Antibody replacements against a pyridoxamine 5'-phosphate oxidase-like protein

The surface covered by this antibody Fv consisted of a largely acidic helix near the target's N-terminus, a short turn, and neighboring strands with both charged and hydrophobic side chains. The target was a pyridoxamine 5'-phosphate oxidase-like protein from Actinomycetospora, possibly just one domain of it. Every structure and outcome here was computed, and nothing was measured.

Target sequence: MLSPTTWTEIAPDDCEDLLRSCAHGRFLYTDRALPAIQPTRFQLEGSRLLFLAPPRLKIAQGHVFSFHVEADDAVWTVTAHGPVALQRPGPPQPRGRAGCRDTESFAVDPNEPLVLEIKLIVGHRIQRQAGSA

Starting Fv: VH: QVKLVESGGGVVQPGRSLRLSCEASGFMFRYAYLHWVRQAPGKGLEWVAVIIGPEGNTYYADSVKGRFTISRDNSKNTVFMQMDSLRAEDTAVYYCHRQSRLLDSSSSYWGQGTLVTVSS VL: DIQMTQSPSTLSASVGDRVTITCRASQFIGDDLAWYQQKPGKAPKLLIYKASSLKSGVPSRFSGSGSETHFTLTISSLQPDDVATYYCQETLTDFLTFGQGTKVEIK

A model of the two together, with the target as the first chain:
Amino acid sequence: MLSPTTWTEIAPDDCEDLLRSCAHGRFLYTDRALPAIQPTRFQLEGSRLLFLAPPRLKIAQGHVFSFHVEADDAVWTVTAHGPVALQRPGPPQPRGRAGCRDTESFAVDPNEPLVLEIKLIVGHRIQRQAGSA
Amino acid sequence: QVKLVESGGGVVQPGRSLRLSCEASGFMFRYAYLHWVRQAPGKGLEWVAVIIGPEGNTYYADSVKGRFTISRDNSKNTVFMQMDSLRAEDTAVYYCHRQSRLLDSSSSYWGQGTLVTVSS
Amino acid sequence: DIQMTQSPSTLSASVGDRVTITCRASQFIGDDLAWYQQKPGKAPKLLIYKASSLKSGVPSRFSGSGSETHFTLTISSLQPDDVATYYCQETLTDFLTFGQGTKVEIK
């Protein structure tokens, strides 16, 4: 039986601490036009999440993805949003070429190192009611 | 909002011990990464120690390793630093510090500091 | 273990002068660098994060640039209120490393 709960917003600095307290989370992406979720280990370095690519991932410059973590007992959640790129730059862009579009997507091989640059972080916590035991 | 207040500084002789406290409020203390950073008179900032995460893992600068112990009491929202075998070069203002490094929410929180003087 | 090296150690300039302070990291840190201002008897105050992003409430005469291992803090027109010691700090790791500081004085 579901009980009523109150969700409250977590301050961004607290969201950062919560994110740093975790070693695994869920990468949210699109696979063949459907939402997909890949459980994965990650590291937080500076403002960036580091993790390995799921199968059938396509990325483009500026394409925003999400990364989700939650408490083991589900009393809080944190979601980071931002663009994803290969941890190291791809092949050098040809000099003098015209017509390369920043929005073109490309496939990423499974297990390639990825970086998510955190541009937005949001978190919520469950506020337990007094006297409910 | 975020508040850090250090206490416990004083004058002590070399070889003695001192315990610093940092009372914290305005954030989710249990999960916070909290640091001690010190500054000797007329000198620069030196990172000393960190306690991280709810499991309380600790890390230390080489200059204090084996002599200083950082710990916390989540029920009191307080971080401690036990300083044993104090030396003259440990004389400094000690700051409790919380670092944020993300986005526009990037913030750097410091207490007012507490002075430790180690002299004969 | 990242080491941060600032130069110069001391800088003396006149009001209105352009002031530049440099910071070098011993390894690549991307743009994970912060600049602090500290006045005597006070805790450090964050000026710039992510190498070039100005913290809210900081005067626009402050700016930061650089990436990877070489960074600069610039004060476009030095004011009396800017007399302080300035520190760079790597923000890549959980073990905060500061530069040794640059004291800025007015002639």

Numbering runs sequentially along each chain, and residues named without a chain belong to the target. Each variant was built on and compared with the working design, the best one up to that point.

The first variant, heavy-chain S100G, removed a CDR-H3 serine that hydrogen-bonded to Asp13 and Glu16 on the helix. It ranked far worse and gave no reliable pose. Losing the hydroxyl and loosening the loop may both have contributed.

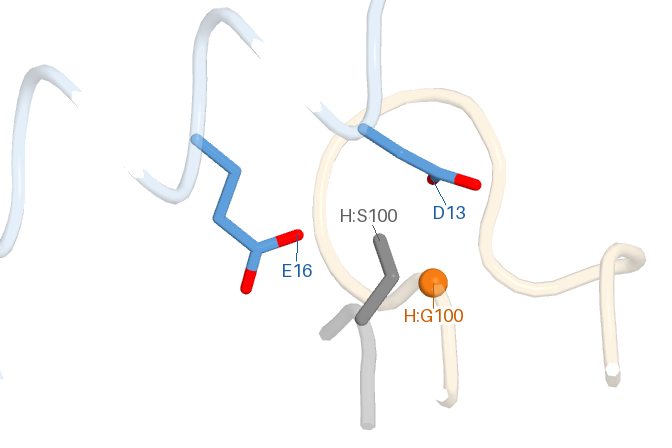
Heavy-chain S100G near Asp13 and Glu16, with the old side chain gray, the new one orange and target residues blue. Throughout, dashed lines are the polar contacts of just the one model drawn; the text follows the consensus of the predictions, so the two can differ.

Next came heavy-chain S100G+D104S with light-chain L92I. Heavy-chain Asp104, also in CDR-H3, had no lasting contact, while light-chain Leu92 in CDR-L3 lay against Glu45 and shared a backbone hydrogen bond with Gly46. The combination was predicted to boost binding and became the working design. The pose shifted: the isoleucine kept those contacts and reached Pro91 and Gln93, the glycine only grazed the helix, and heavy-chain Tyr31 left Trp76. One or both accompanying replacements apparently compensated for the glycine.

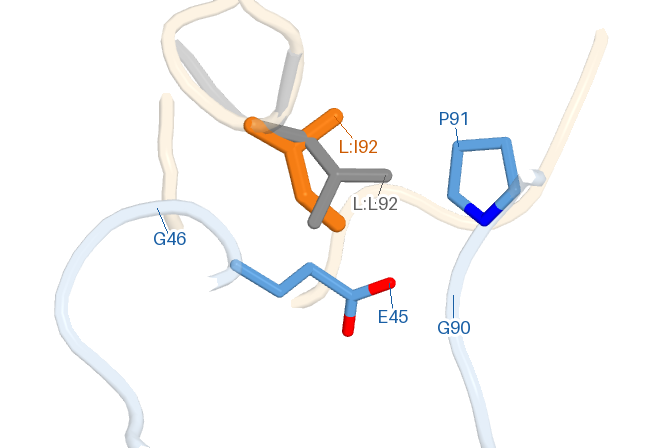
Light-chain L92I near Glu45, Gly46 and Pro91, with the old binder laid onto the new pose.

Heavy-chain Y31L replaced a CDR-H1 ring resting on Leu18. It was computed to be strongly unfavorable, with no dependable placement of the Fv. Hydrophobicity alone seemed insufficient here, perhaps because leucine lacks the ring's reach and flat face.

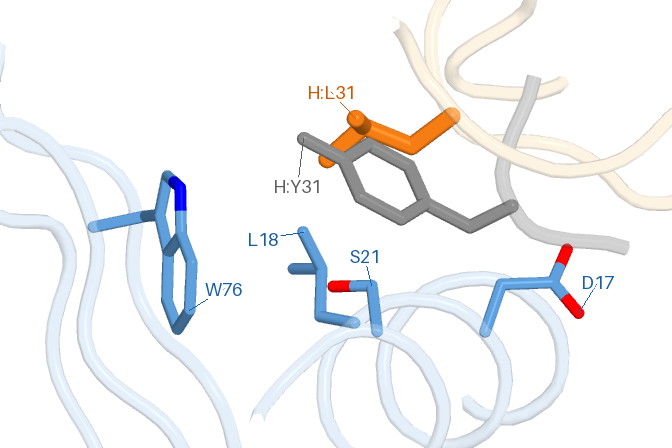
Heavy-chain Y31L near Asp17, Leu18, Ser21 and Trp76.

Light-chain G30Y altered a CDR-L1 glycine that just brushed Arg48. This variant ranked better and was carried forward. The tyrosine lay against Arg48, and since aromatic rings pair well with arginine's flat, charged end, that contact plausibly explained the gain.

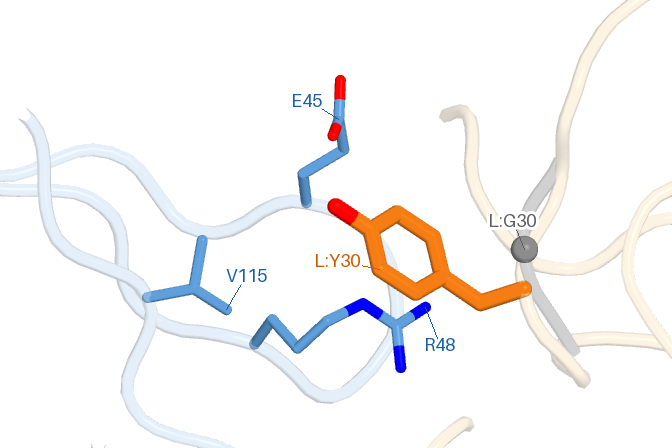
Light-chain G30Y near Glu45, Arg48 and Val115.

In heavy-chain Y33F+L103P, the original CDR-H1 tyrosine leaned on Arg20 and the CDR-H3 leucine skimmed Lys119. The result was expected to be a stronger binder and became the working design. Phenylalanine kept the Arg20 contact, and backbone-mediated hydrogen bonds appeared from heavy-chain Leu102 to Glu16 and heavy-chain Ser104 to Ile121. Proline, itself making little contact, may have shaped the loop, though neither replacement was tried alone.

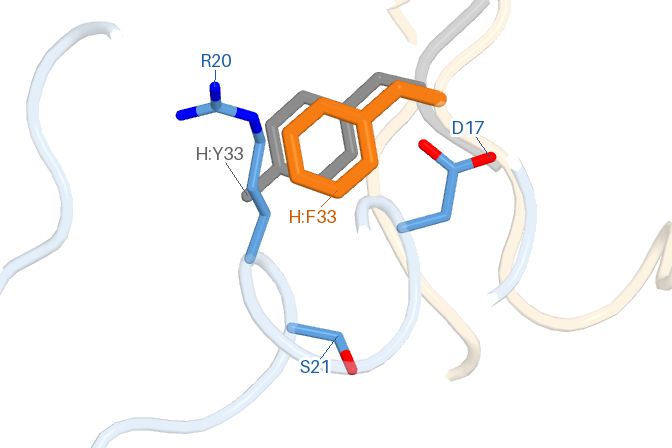
Heavy-chain Y33F near Asp17, Arg20 and Ser21.

Heavy-chain Q99R+S107K was paired with light-chain I92L. In CDR-H3, the glutamine had no persistent partner and the serine hydrogen-bonded to Asp13; the isoleucine sat against Glu45 and Gly46. The variant ranked worse. Leucine preserved its position's contacts, but neither positive side chain formed a salt bridge, and the serine's hydrogen bond disappeared. Simply adding charge near the acidic helix seemed insufficient.

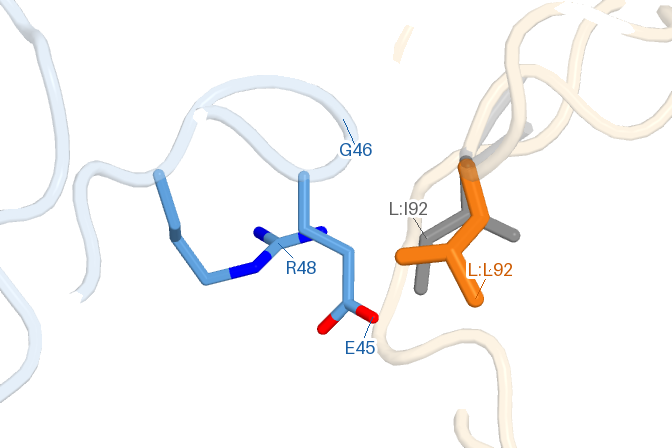
Light-chain I92L near Glu45, Gly46 and Arg48.

Heavy-chain R101N with light-chain I92L changed that same isoleucine and a CDR-H3 arginine that touched Arg20, despite their like charges, and bonded to Glu16 through its backbone. Binding was predicted to diminish sharply, and no credible complex emerged. Other variants with this leucine still docked, casting suspicion on the shorter asparagine.

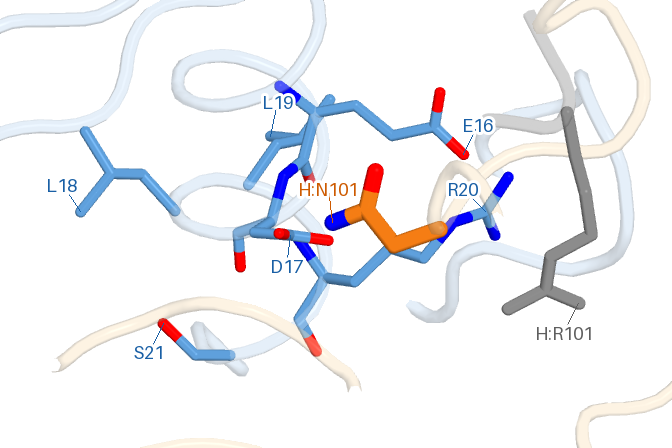
Heavy-chain R101N near Glu16, Asp17 and Arg20, laid onto the earlier pose.

Heavy-chain Y31K+F33K with light-chain Y30D replaced the rings touching Leu18, Arg20 and Arg48, respectively. This was expected to be a much weaker binder. The aspartate formed a salt bridge with Arg48, but heavy-chain Lys33 put positive charge beside Arg20, and hydrogen bonds to Asp13 and Glu16 vanished elsewhere. Repulsion and lost aromatic surface probably outweighed the new ion pair.

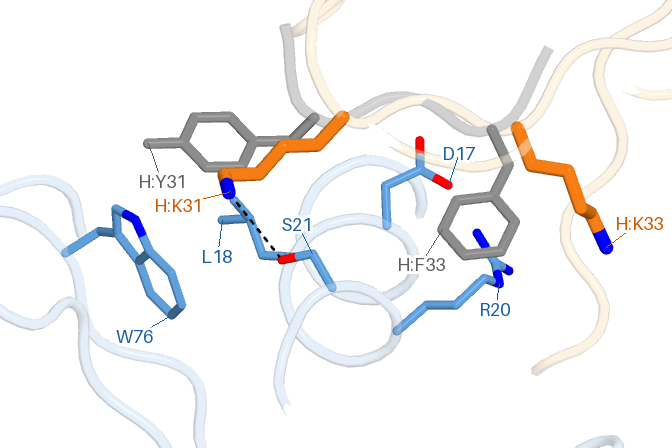
Heavy-chain Y31K+F33K near Leu18, Arg20, Ser21 and Trp76.

Heavy-chain F27Y+R101Y+S104V involved a CDR-H1 phenylalanine grazing Asp14, the arginine beside Arg20, and a serine that touched Leu120 and bonded to the Ile121 backbone. It ranked far worse and could not be placed with confidence. Valine cannot offer a side-chain hydrogen bond, but losing the arginine may have mattered as much.

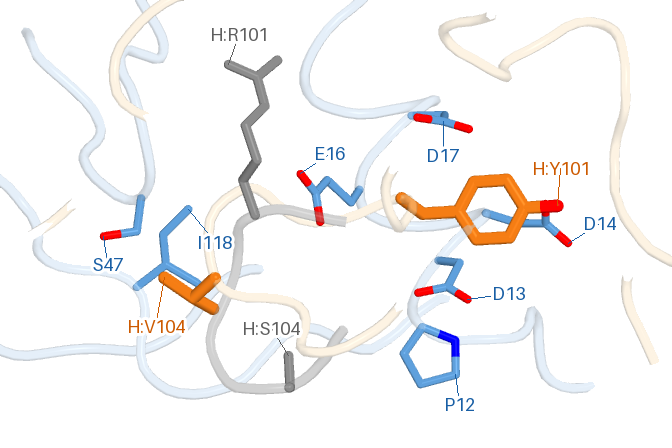
Heavy-chain R101Y+S104V near Pro12, Glu16, Ser47 and Ile118, laid onto the earlier pose.

With heavy-chain F33H+L102A+S107I, the affected residues were the ring on Arg20, a CDR-H3 leucine nestled among Glu16, Ser47, Ile118 and Ile121, and the serine bonded to Asp13. The set was computed to be highly unfavorable, and its pose was uncertain. Alanine would leave the leucine's niche underfilled, one possible cause among the replacements.

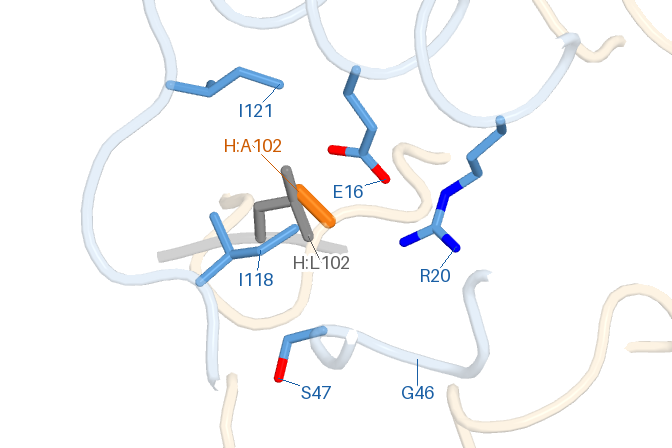
Heavy-chain L102A near Glu16, Ser47, Ile118 and Ile121, laid onto the earlier pose.

Heavy-chain R98I with light-chain Y30D exchanged the ring on Arg48 and a CDR-H3 arginine that bonded to the Asp13 backbone and formed salt bridges with Asp14 and Asp17. The pair ranked far worse, without a trustworthy binding mode. Isoleucine would leave those carboxylates without their positive partner, although the missing ring could also have contributed.

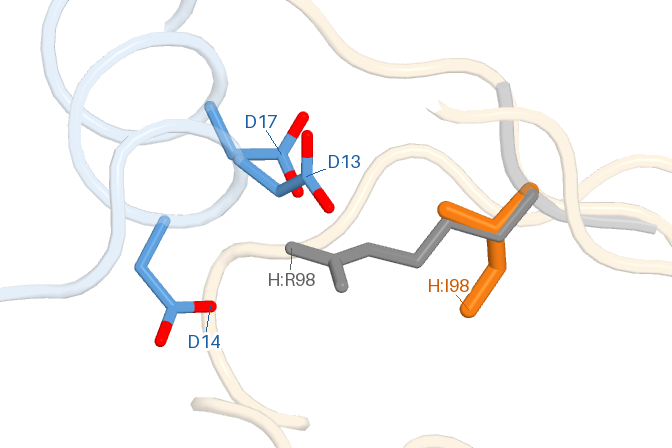
Heavy-chain R98I near Asp13, Asp14 and Asp17, laid onto the earlier pose.

Heavy-chain S104D+S105K accompanied light-chain I92L at the Glu45 contact. The first serine engaged Leu120 and Ile121; the second touched Pro12 and Asp13 and hydrogen-bonded to Glu16. A large drop in binding was predicted. Both charged replacements scarcely reached the target, and new salt bridges elsewhere, to Glu16 and Arg20, did not compensate. Small side chains seemed to fit this stretch of CDR-H3 better.

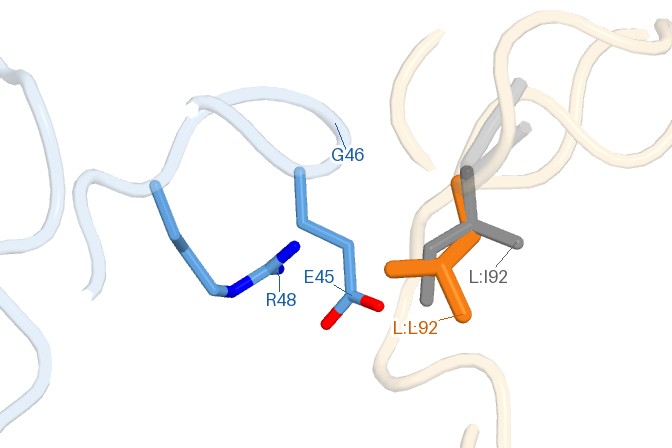
Light-chain I92L beside Glu45, Gly46 and Arg48.

Light-chain Y30G+I92L restored the starting residues at the Arg48 and Glu45 contacts. It ranked worse. Leucine held on to Glu45 and Gly46, while glycine made no lasting contact, supporting a role for the ring against Arg48.

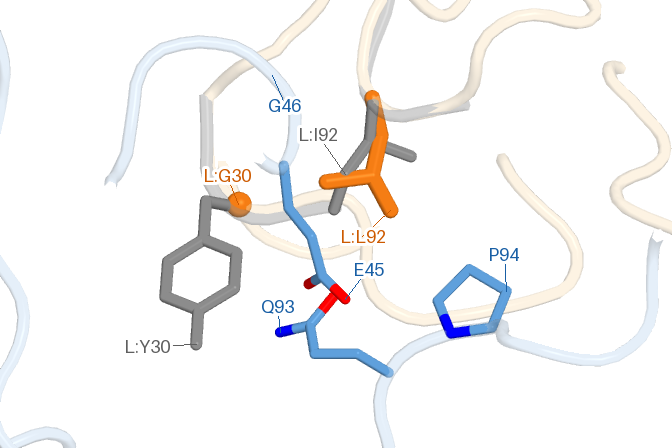
Light-chain Y30G+I92L near Glu45, Gly46, Gln93 and Pro94, with the old binder laid onto the new pose.

Heavy-chain S104A with light-chain I29R+I92W changed the serine bonded to Ile121, a CDR-L1 isoleucine skimming Arg48, and the isoleucine against Glu45. The ranking was about level, so the working design stayed. Alanine lost the serine's bond, arginine merely brushed Gln87 and Arg88, and tryptophan added a hydrogen bond to Glu45. Gains and losses may have canceled.

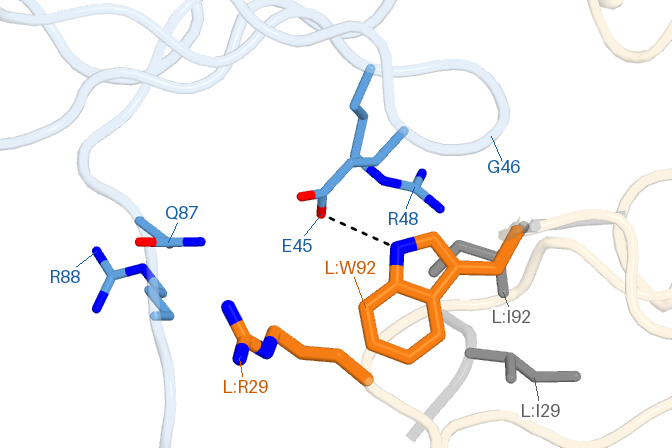
Light-chain I29R+I92W near Glu45, Gly46, Gln87 and Arg88.

Heavy-chain F27S with light-chain K50E+I92L altered the light contact with Asp14, the Glu45 contact, and a CDR-L2 lysine that bonded to Ser47 and paired with Glu117. It was expected to be a weaker binder. Glutamate lost both lysine bonds, and light-chain Asp31 lost its salt bridge to Arg48. Reversing the charge near Glu117 was a likely contributor.

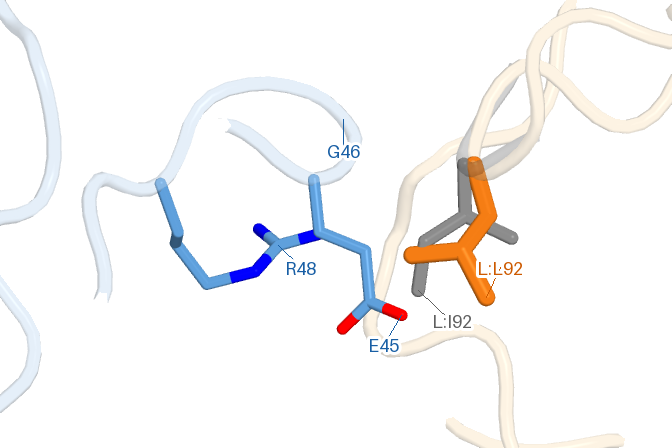
Light-chain I92L with Glu45, Gly46 and Arg48.

Heavy-chain R101N+S105Y with light-chain Y30D replaced the arginine beside Arg20, the serine bonded to Glu16, and the ring on Arg48. It ranked far worse, with no convincing pose. Each position had already changed in another poorly ranked combination, so the cause could not be singled out.

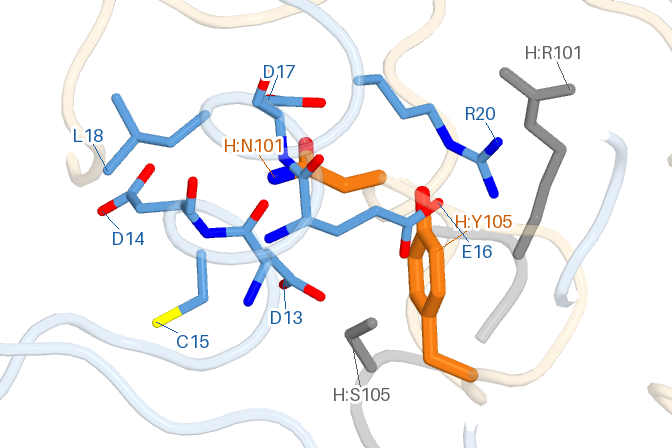
Heavy-chain R101N+S105Y near Asp13, Glu16, Asp17 and Arg20, laid onto the earlier pose.

Heavy-chain R98K swapped the arginine engaging Asp13, Asp14 and Asp17 for another cation. The computed outcome was essentially neutral, and the replacement was not kept. Lysine retained only the Asp17 salt bridge, suggesting that positive charge mattered more than arginine's full network.

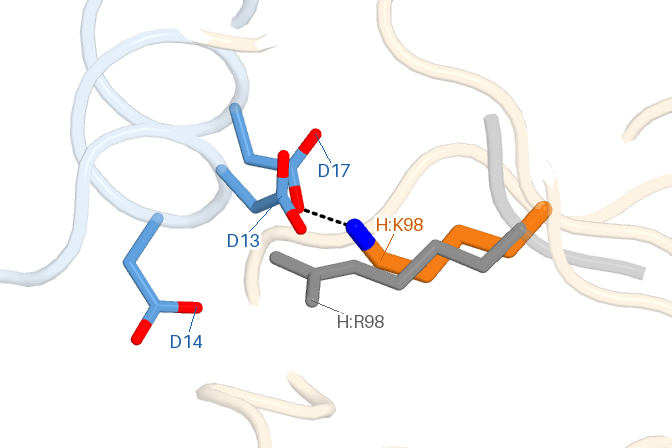
Heavy-chain R98K near Asp13, Asp14 and Asp17.

The best design overall was the fifth variant, carrying heavy-chain Y33F+S100G+L103P+D104S and light-chain G30Y+L92I. It ranked far better than the start and had a confidently predicted interface.

Final Fv: VH: QVKLVESGGGVVQPGRSLRLSCEASGFMFRYAFLHWVRQAPGKGLEWVAVIIGPEGNTYYADSVKGRFTISRDNSKNTVFMQMDSLRAEDTAVYYCHRQGRLPSSSSSYWGQGTLVTVSS VL: DIQMTQSPSTLSASVGDRVTITCRASQFIYDDLAWYQQKPGKAPKLLIYKASSLKSGVPSRFSGSGSETHFTLTISSLQPDDVATYYCQETITDFLTFGQGTKVEIK

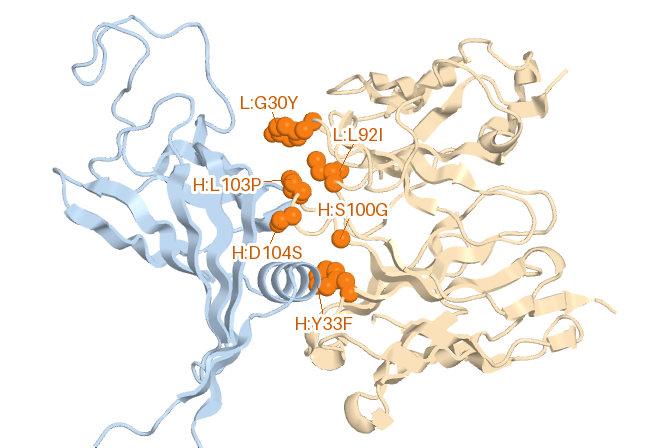
The final complex, with the target pale blue, the binder pale orange and side chains that differ from the start as orange spheres.

The predictions favored aromatic rings at heavy-chain 31 against Leu18 and light-chain 30 against Arg48, and arginine or lysine at heavy-chain 98 facing the helix aspartates. Evidence from combined replacements also pointed to an aromatic at heavy-chain 33 against Arg20, arginine at heavy-chain 101, leucine at heavy-chain 102 beside Ile118 and Ile121, and small residues, notably serine, at heavy-chain 104, 105 and 107. On the other chain, it suggested lysine at light-chain 50 near Glu117 and isoleucine or possibly tryptophan at light-chain 92. The changes to avoid, by these predictions, were trading the rings for charges, crowding the CDR-H3 serine positions with bulky or charged side chains, and introducing heavy-chain S100G alone into the starting design.